# Nanobody substitutions at the surface of primosomal replication protein N

The target is primosomal replication protein N from Idiomarinaceae, possibly a single domain of it. Its site is mostly helical, with a hydrophobic patch bordered by polar and charged side chains.

Target sequence: MFTSISDSLAKTEAVFERLRERAEQRPPELRREWFDQALFKTRSNQVSAYLDEAEANARRLAELPPDSPVFSLMNDIVQEQLTALVQALYRG

Starting nanobody: QVQLVETGGGLVQPGGSLRLSCAASGFIFSKANIGWARQVPGKGLEWVSYIDTGGDTKYQSSVKGRFTISRDNAKSTVYLQMNSLKPEDTAVYYCARLNYSIIDGELRLRFAYWGQGTQVTVSS

Folding the sequences together gives this model.
Amino acid sequence: MFTSISDSLAKTEAVFERLRERAEQRPPELRREWFDQALFKTRSNQVSAYLDEAEANARRLAELPPDSPVFSLMNDIVQEQLTALVQALYRG
Amino acid sequence: QVQLVETGGGLVQPGGSLRLSCAASGFIFSKANIGWARQVPGKGLEWVSYIDTGGDTKYQSSVKGRFTISRDNAKSTVYLQMNSLKPEDTAVYYCARLNYSIIDGELRLRFAYWGQGTQVTVSS
């Protein structure tokens, strides 16, 4: 079976849909560390804005060749953003 | 610069105990998920245990009840207490920071930022 860019984007979208559903079920309080400009550029009182930024980066990552030097940098950013969001959504 | 340094490996007889330490630097330790993986001879790399930022722990079924992971945020150190050691536990043990990735449409914790490893040998 082919693994295409559109398949990767659909899988990314499904993950963020689940994260948004979690945010709606149990809205997290925003954490001060989320305003760290090294991790998120977004400044908002809505967790959805941070999910939007993280999804945009994850979508860019899905379009990159895995052996690109840019892939490694973007992958690190996405992993850090996902980890912060999961902690906020699931740990309170 | 992220660094993880494992110590405490060695030679031990079956049934014995060892305590591994992982000294971390270059990141905010209290906000990181940390874990242990091992490279068993003749097998691939397998996860062993991890501890999240809230202190919640997870263990591979083969080590549950025998191994205990803990963290000391003041010392930026993670420990793995290994009791009732078996020859099958012989491996190079790595400490790693864990981050979430999207793998096959799922959020998965992945080991990232590895240490150099410490050898544990369980032999008569």

Every structure here is modeled, and every binding outcome is predicted from such a model rather than measured. Numbering runs sequentially along each chain and follows no antibody convention.

At the start, the binder's CDR3 loop covers the patch, CDR2 pairs D52 and D56 with target R91, and CDR1 reaches target E33. Each trial makes substitutions in the baseline, the best nanobody so far.

## CDR3 and the hydrophobic patch

What does Y100S/I102S do to the starting design? It underperforms in silico. Binder Y100 originally lies against target T83 and V86, and binder I102 against target T12, V15, F16 and L82. With serines, the model cannot place the binder reliably. Lost hydrophobic surface is a likely cause, though this trial cannot separate the substitutions.

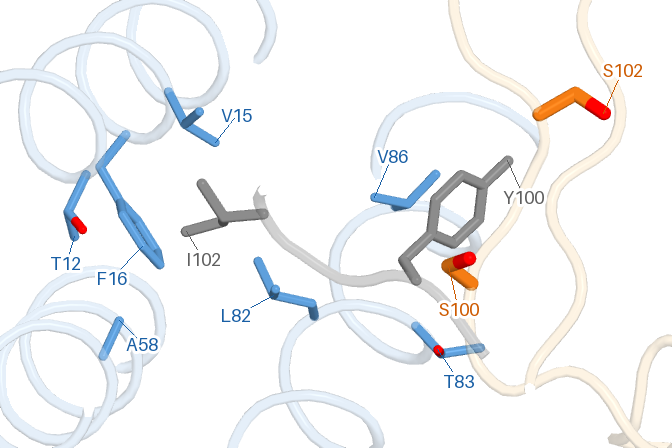
Y100S/I102S laid onto the earlier pose, with old side chains gray, new ones orange and target residues, including V15, L82 and V86, blue. Only one of the repeated predictions is pictured each time, with dashes for its possible hydrogen bonds; some don't hold up in repeat predictions, and the text doesn't count them.

How does G105Q fare? It comes out behind in the prediction. Binder G105 hydrogen-bonds through its backbone to target R18, while the variant has no dependable pose. Glycine may permit a loop shape that glutamine adopts less easily.

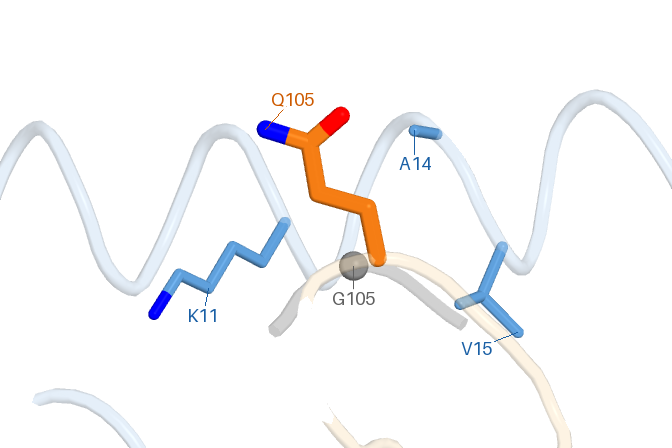
G105Q beside target K11, A14 and V15.

What follows from L107V? The variant underperforms in silico. Binder L107 touches target V15, L19 and L82, and with valine the binder's placement becomes uncertain. Valine is also hydrophobic but shorter, so reach may matter here.

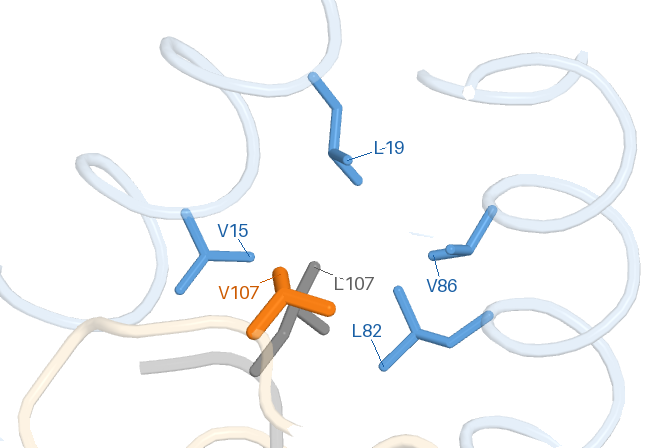
L107V with target V15, L19, L82 and V86.

Where does S101T leave the design? It is about level in the prediction, and the baseline keeps serine. Threonine, with its extra methyl group, trades a hydrogen bond to target Q79 for packing against that residue, apparently an even exchange.

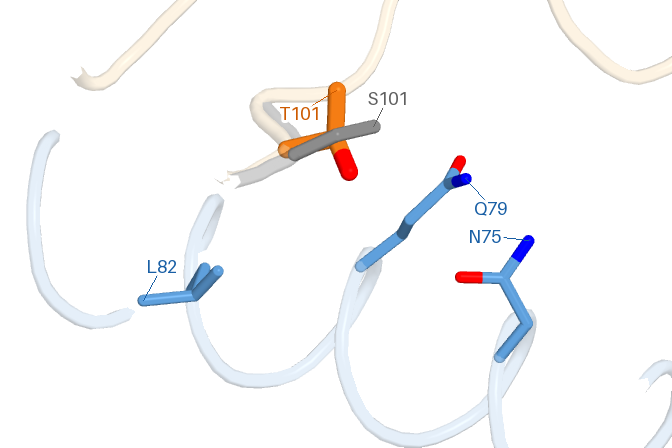
S101T near target N75, Q79 and L82.

## CDR1 and the helix around target T83

What is the effect of K31R in CDR1? It outperforms the start in silico and becomes the baseline. Lysine's packing and salt bridge with target E33 give way to packing on target W34 and a backbone hydrogen bond to target Q87. Arginine's flat guanidinium group may suit the aromatic neighbor. Binder S101 also switches from hydrogen bonding to packing at target Q79.

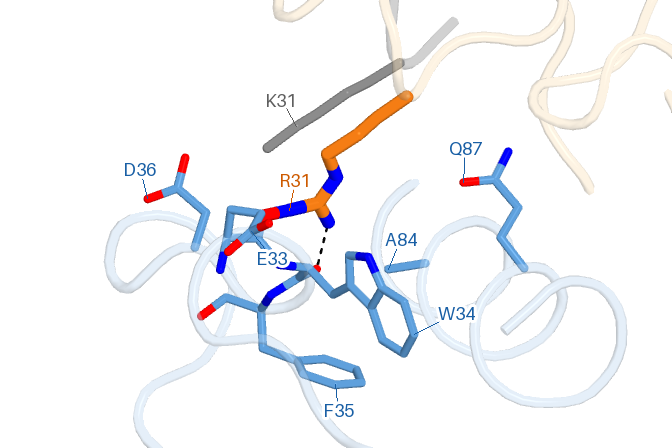
K31R among target E33, W34, D36 and Q87.

How does N99L in CDR3 compare? It comes out ahead in the prediction and joins K31R in the baseline. Asparagine only grazes target Q79, E80 and T83, whereas leucine settles against them, probably using the carbon portions of these polar side chains. Binder S101 returns to hydrogen bonding with target Q79.

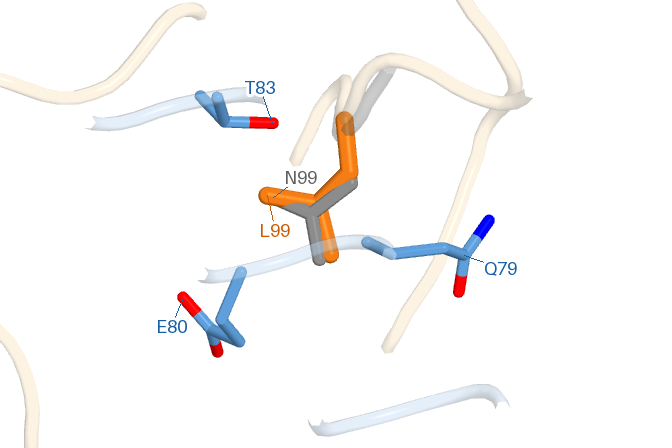
N99L facing target Q79, E80 and T83.

## CDR2 and the length of CDR3

What happens with T53P/D104I? The pair underperforms in silico. In CDR2, proline gains contact with target T83, but in CDR3, isoleucine gives up aspartate's salt bridge to target K11. Binder D52 also loses its bridge to target R91, and binder R31 and L99 stop packing on target W34 and E80, respectively. Either substitution could be responsible.

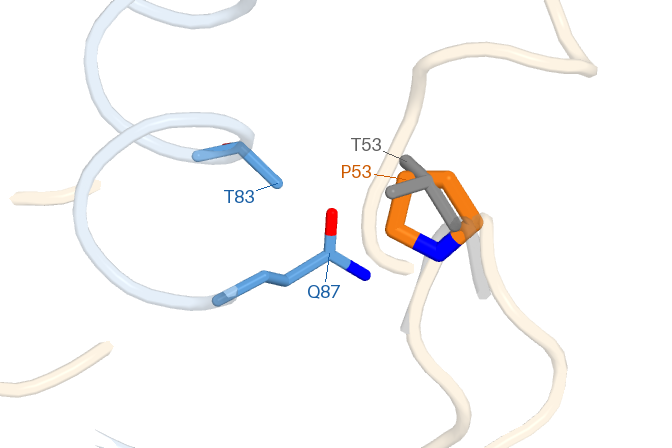
T53P near target T83 and Q87, with the old binder laid onto the new pose.

What does Y100S do alone? It comes out far behind in the prediction. The backbone hydrogen bond to target T83 survives and serine touches target L82, but packing on target T83 and V86 disappears. That points to the large side chain as the important feature.

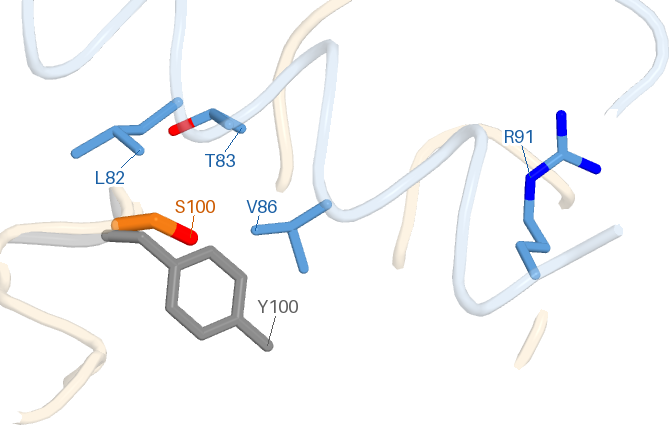
Y100S with target L82, T83, V86 and R91.

How does R31A/G105Q perform? It underperforms by a wide margin in silico. Alanine retains the contacts with target W34 and Q87, while glutamine keeps the backbone bond to target R18 and adds packing on target K11 and A14. Binder S101 loses its hydrogen bond to target Q79, but the contacts do not explain so large a drop.

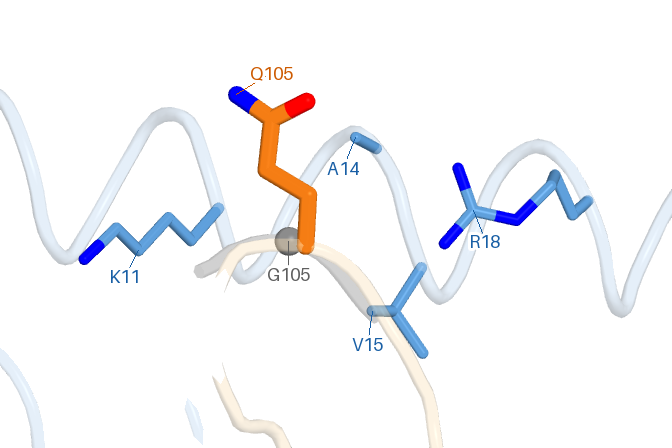
G105Q beside target K11, A14, V15 and R18.

What comes of R97Q/L99N? The prediction puts it far behind. Glutamine loses binder R97's salt bridge to target E80, and asparagine merely brushes target Q79, E80 and T83, where leucine sits closely. Both changes withdraw contact from the same stretch of helix, and their shares cannot be separated here.

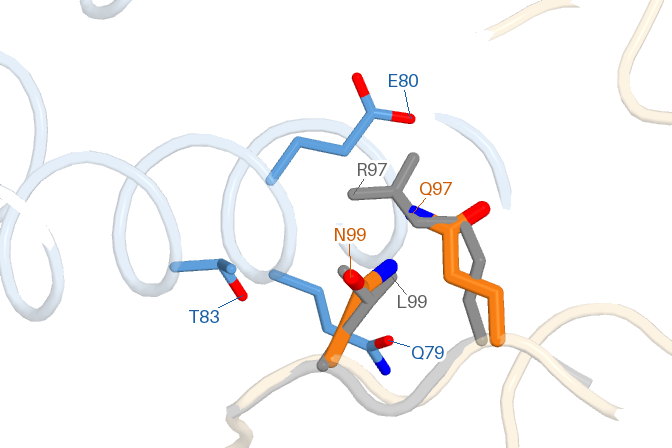
R97Q/L99N facing target Q79, E80 and T83.

## The helix from target Q79 to R91

Where does N33I/I103F rank? It outperforms the baseline in silico, and both substitutions are carried forward. In CDR1, isoleucine rests against target Q87, which asparagine hardly reaches. Binder position 103, in CDR3, has no steady target contact before or after. Binder R31 trades its bond to target Q87 for one to the backbone of target G92, and binder S101 shifts back to packing on target Q79. The isoleucine contact is a plausible explanation, but an indirect effect of phenylalanine remains possible.

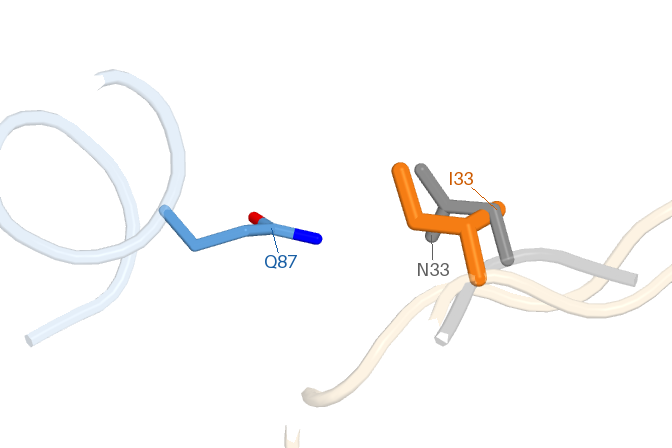
N33I beside target Q87.

What does Y100S do on this baseline? It underperforms heavily in silico. Serine again keeps the backbone bond and touches target L82 while giving up packing on target T83 and V86. Binder R31, L99 and I102 lose contacts with target G92, E80 and T12, respectively, and a new hydrogen bond from binder R110 to target Q79 apparently cannot compensate.

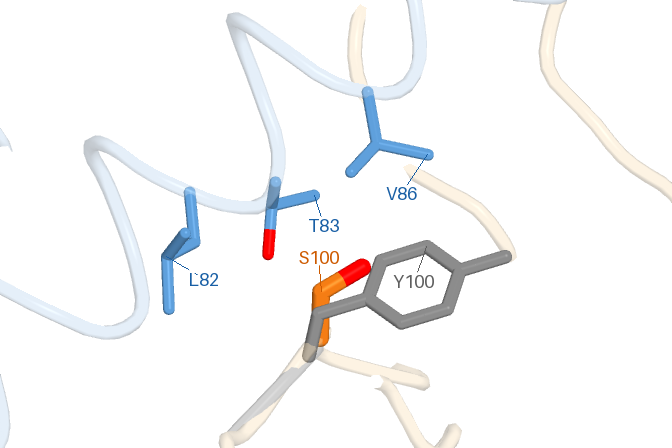
Y100S with target L82, T83 and V86.

How does D52W/Y100L fare? It comes out far behind in the prediction. Tryptophan lies against target V86 and R91 but cannot form aspartate's salt bridge. Leucine contacts target L82 and V86, and its backbone bond moves from target T83 to Q79. The whole pose shifts, taking CDR1 away from target W34, Q87 and G92 toward L39, E80 and T83. Neither substitution can be blamed alone.

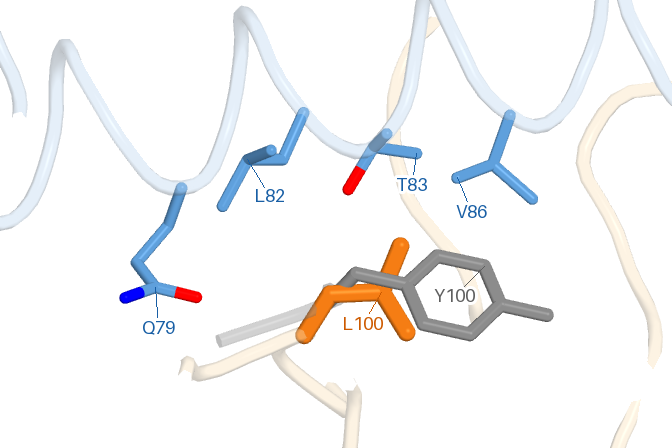
Y100L among target Q79, L82, T83 and V86.

What about R97H? This trial underperforms in silico. In this baseline arginine only skims target E80, as does histidine. The cost may be indirect: binder Y113 and R31 lose their hydrogen bonds to target E80 and G92, respectively, although binder L107 gains contact with target V86.

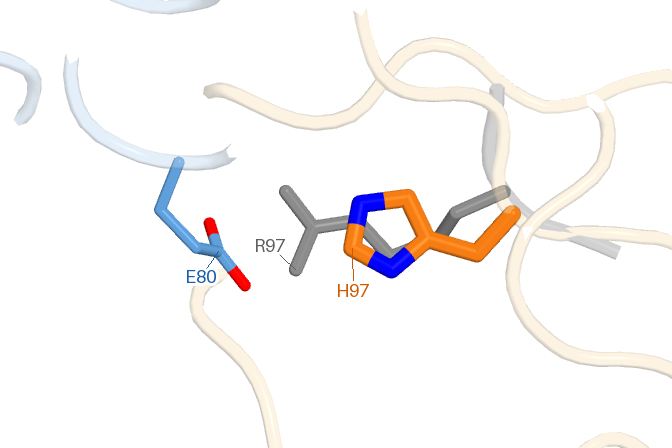
R97H near target E80.

What does T53Y do in CDR2? It comes out behind in the prediction. Tyrosine presses against target Q87 and R91, which threonine scarcely meets, but binder R31 loses its bond to target G92. The ring may disturb the neighboring CDR1 contact by more than its own packing repays.

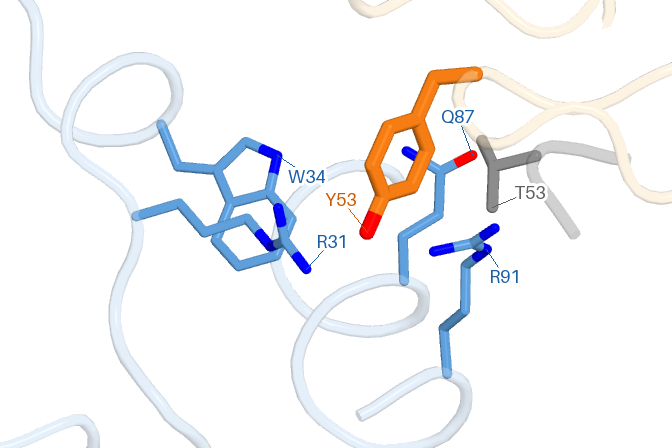
T53Y with the target's R31, W34, Q87 and R91.

How does L99N perform by itself? It falls far behind in the prediction. Asparagine keeps packing on target Q79 but not on E80 or T83. Binder R31's bond to target G92 and binder E106's salt bridge to target R18 also go. This mirrors N99L and supports the inference that leucine fits this helix face better.

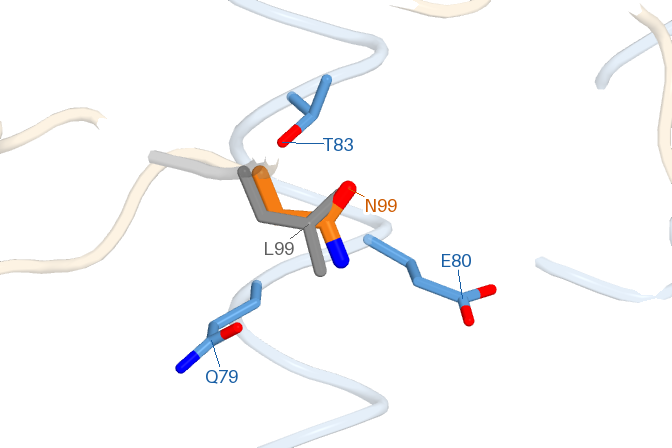
L99N facing target Q79, E80 and T83.

## CDR3 and the target's N-terminal helix

What is the effect of I102M? It roughly ties in silico, so isoleucine stays. Methionine contacts the same target residues, T12, V15 and L82, suggesting that the patch accepts another hydrophobic side chain of similar size.

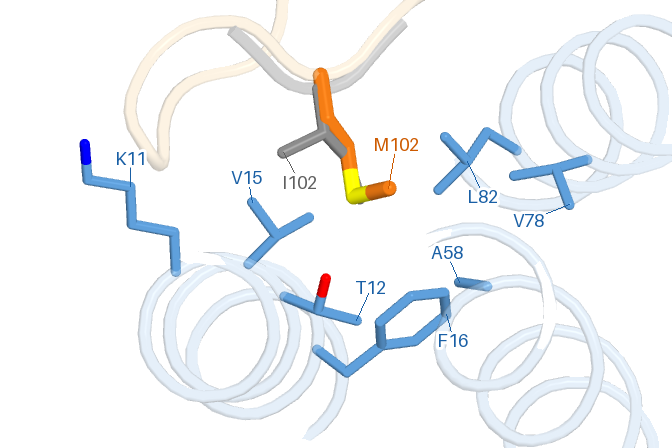
I102M among target T12, V15, F16 and L82.

How does D104W compare? It underperforms in silico. Tryptophan spreads over target M1, T3 and K11 at the price of aspartate's salt bridge to K11. Charge pairing seems to be worth more here than added surface.

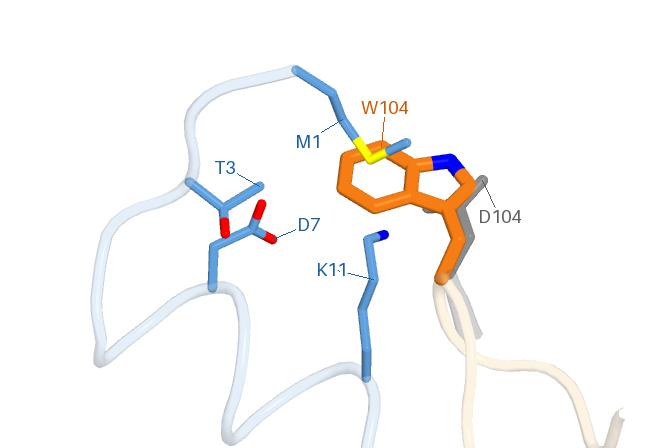
D104W near target M1, T3, D7 and K11.

What happens with I102W/D104Y? The pair comes out far behind in the prediction. No reliable pose emerges, so the new contacts are unknown. Tryptophan may be too bulky for the space by target T12, V15 and L82, and tyrosine lacks the charge that pairs with target K11, but their effects are not separated.

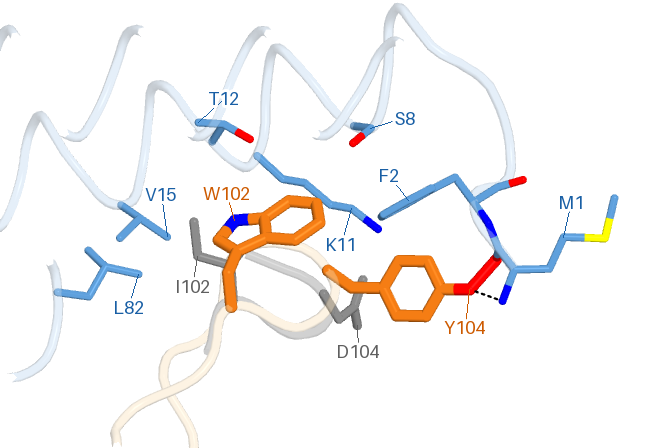
I102W/D104Y with target residues including K11, T12, V15 and L82.

## The interface as a whole

The best design carries K31R/N33I/N99L/I103F and far outperforms the start in silico, with a confidently modeled interface.

Final nanobody: QVQLVETGGGLVQPGGSLRLSCAASGFIFSRAIIGWARQVPGKGLEWVSYIDTGGDTKYQSSVKGRFTISRDNAKSTVYLQMNSLKPEDTAVYYCARLLYSIFDGELRLRFAYWGQGTQVTVSS

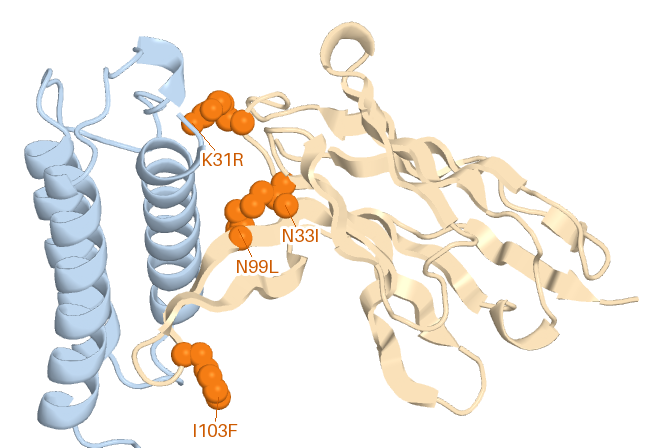
The final complex, with the target pale blue, the binder pale orange and side chains that differ from the start as orange spheres.

The predictions favor a hydrophobic CDR3 core: leucine at 99 against target Q79, E80 and T83, tyrosine at 100 over target T83 and V86, and isoleucine or methionine at 102 with leucine at 107 on the patch around target V15 and L82. Binder position 101 accepts serine or threonine.

Around that core, the favored design sets acidic groups opposite basic ones: binder D52 and D56 at target R91, binder D104 at target K11, and binder E106 at target R18. It keeps binder G105 in the loop, and binder R97 and Y113 near target E80. In CDR1, the predictions favor arginine at 31 by target W34 and G92, and isoleucine at 33 by target Q87, though the latter is tested only alongside I103F.

They disfavor asparagine at binder position 99, serine at 100, valine at 107, glutamine at 105 and histidine at 97. Large aromatics at binder positions 53 and 104 are also best avoided in these models, where added packing comes with the loss of a hydrogen bond or salt bridge.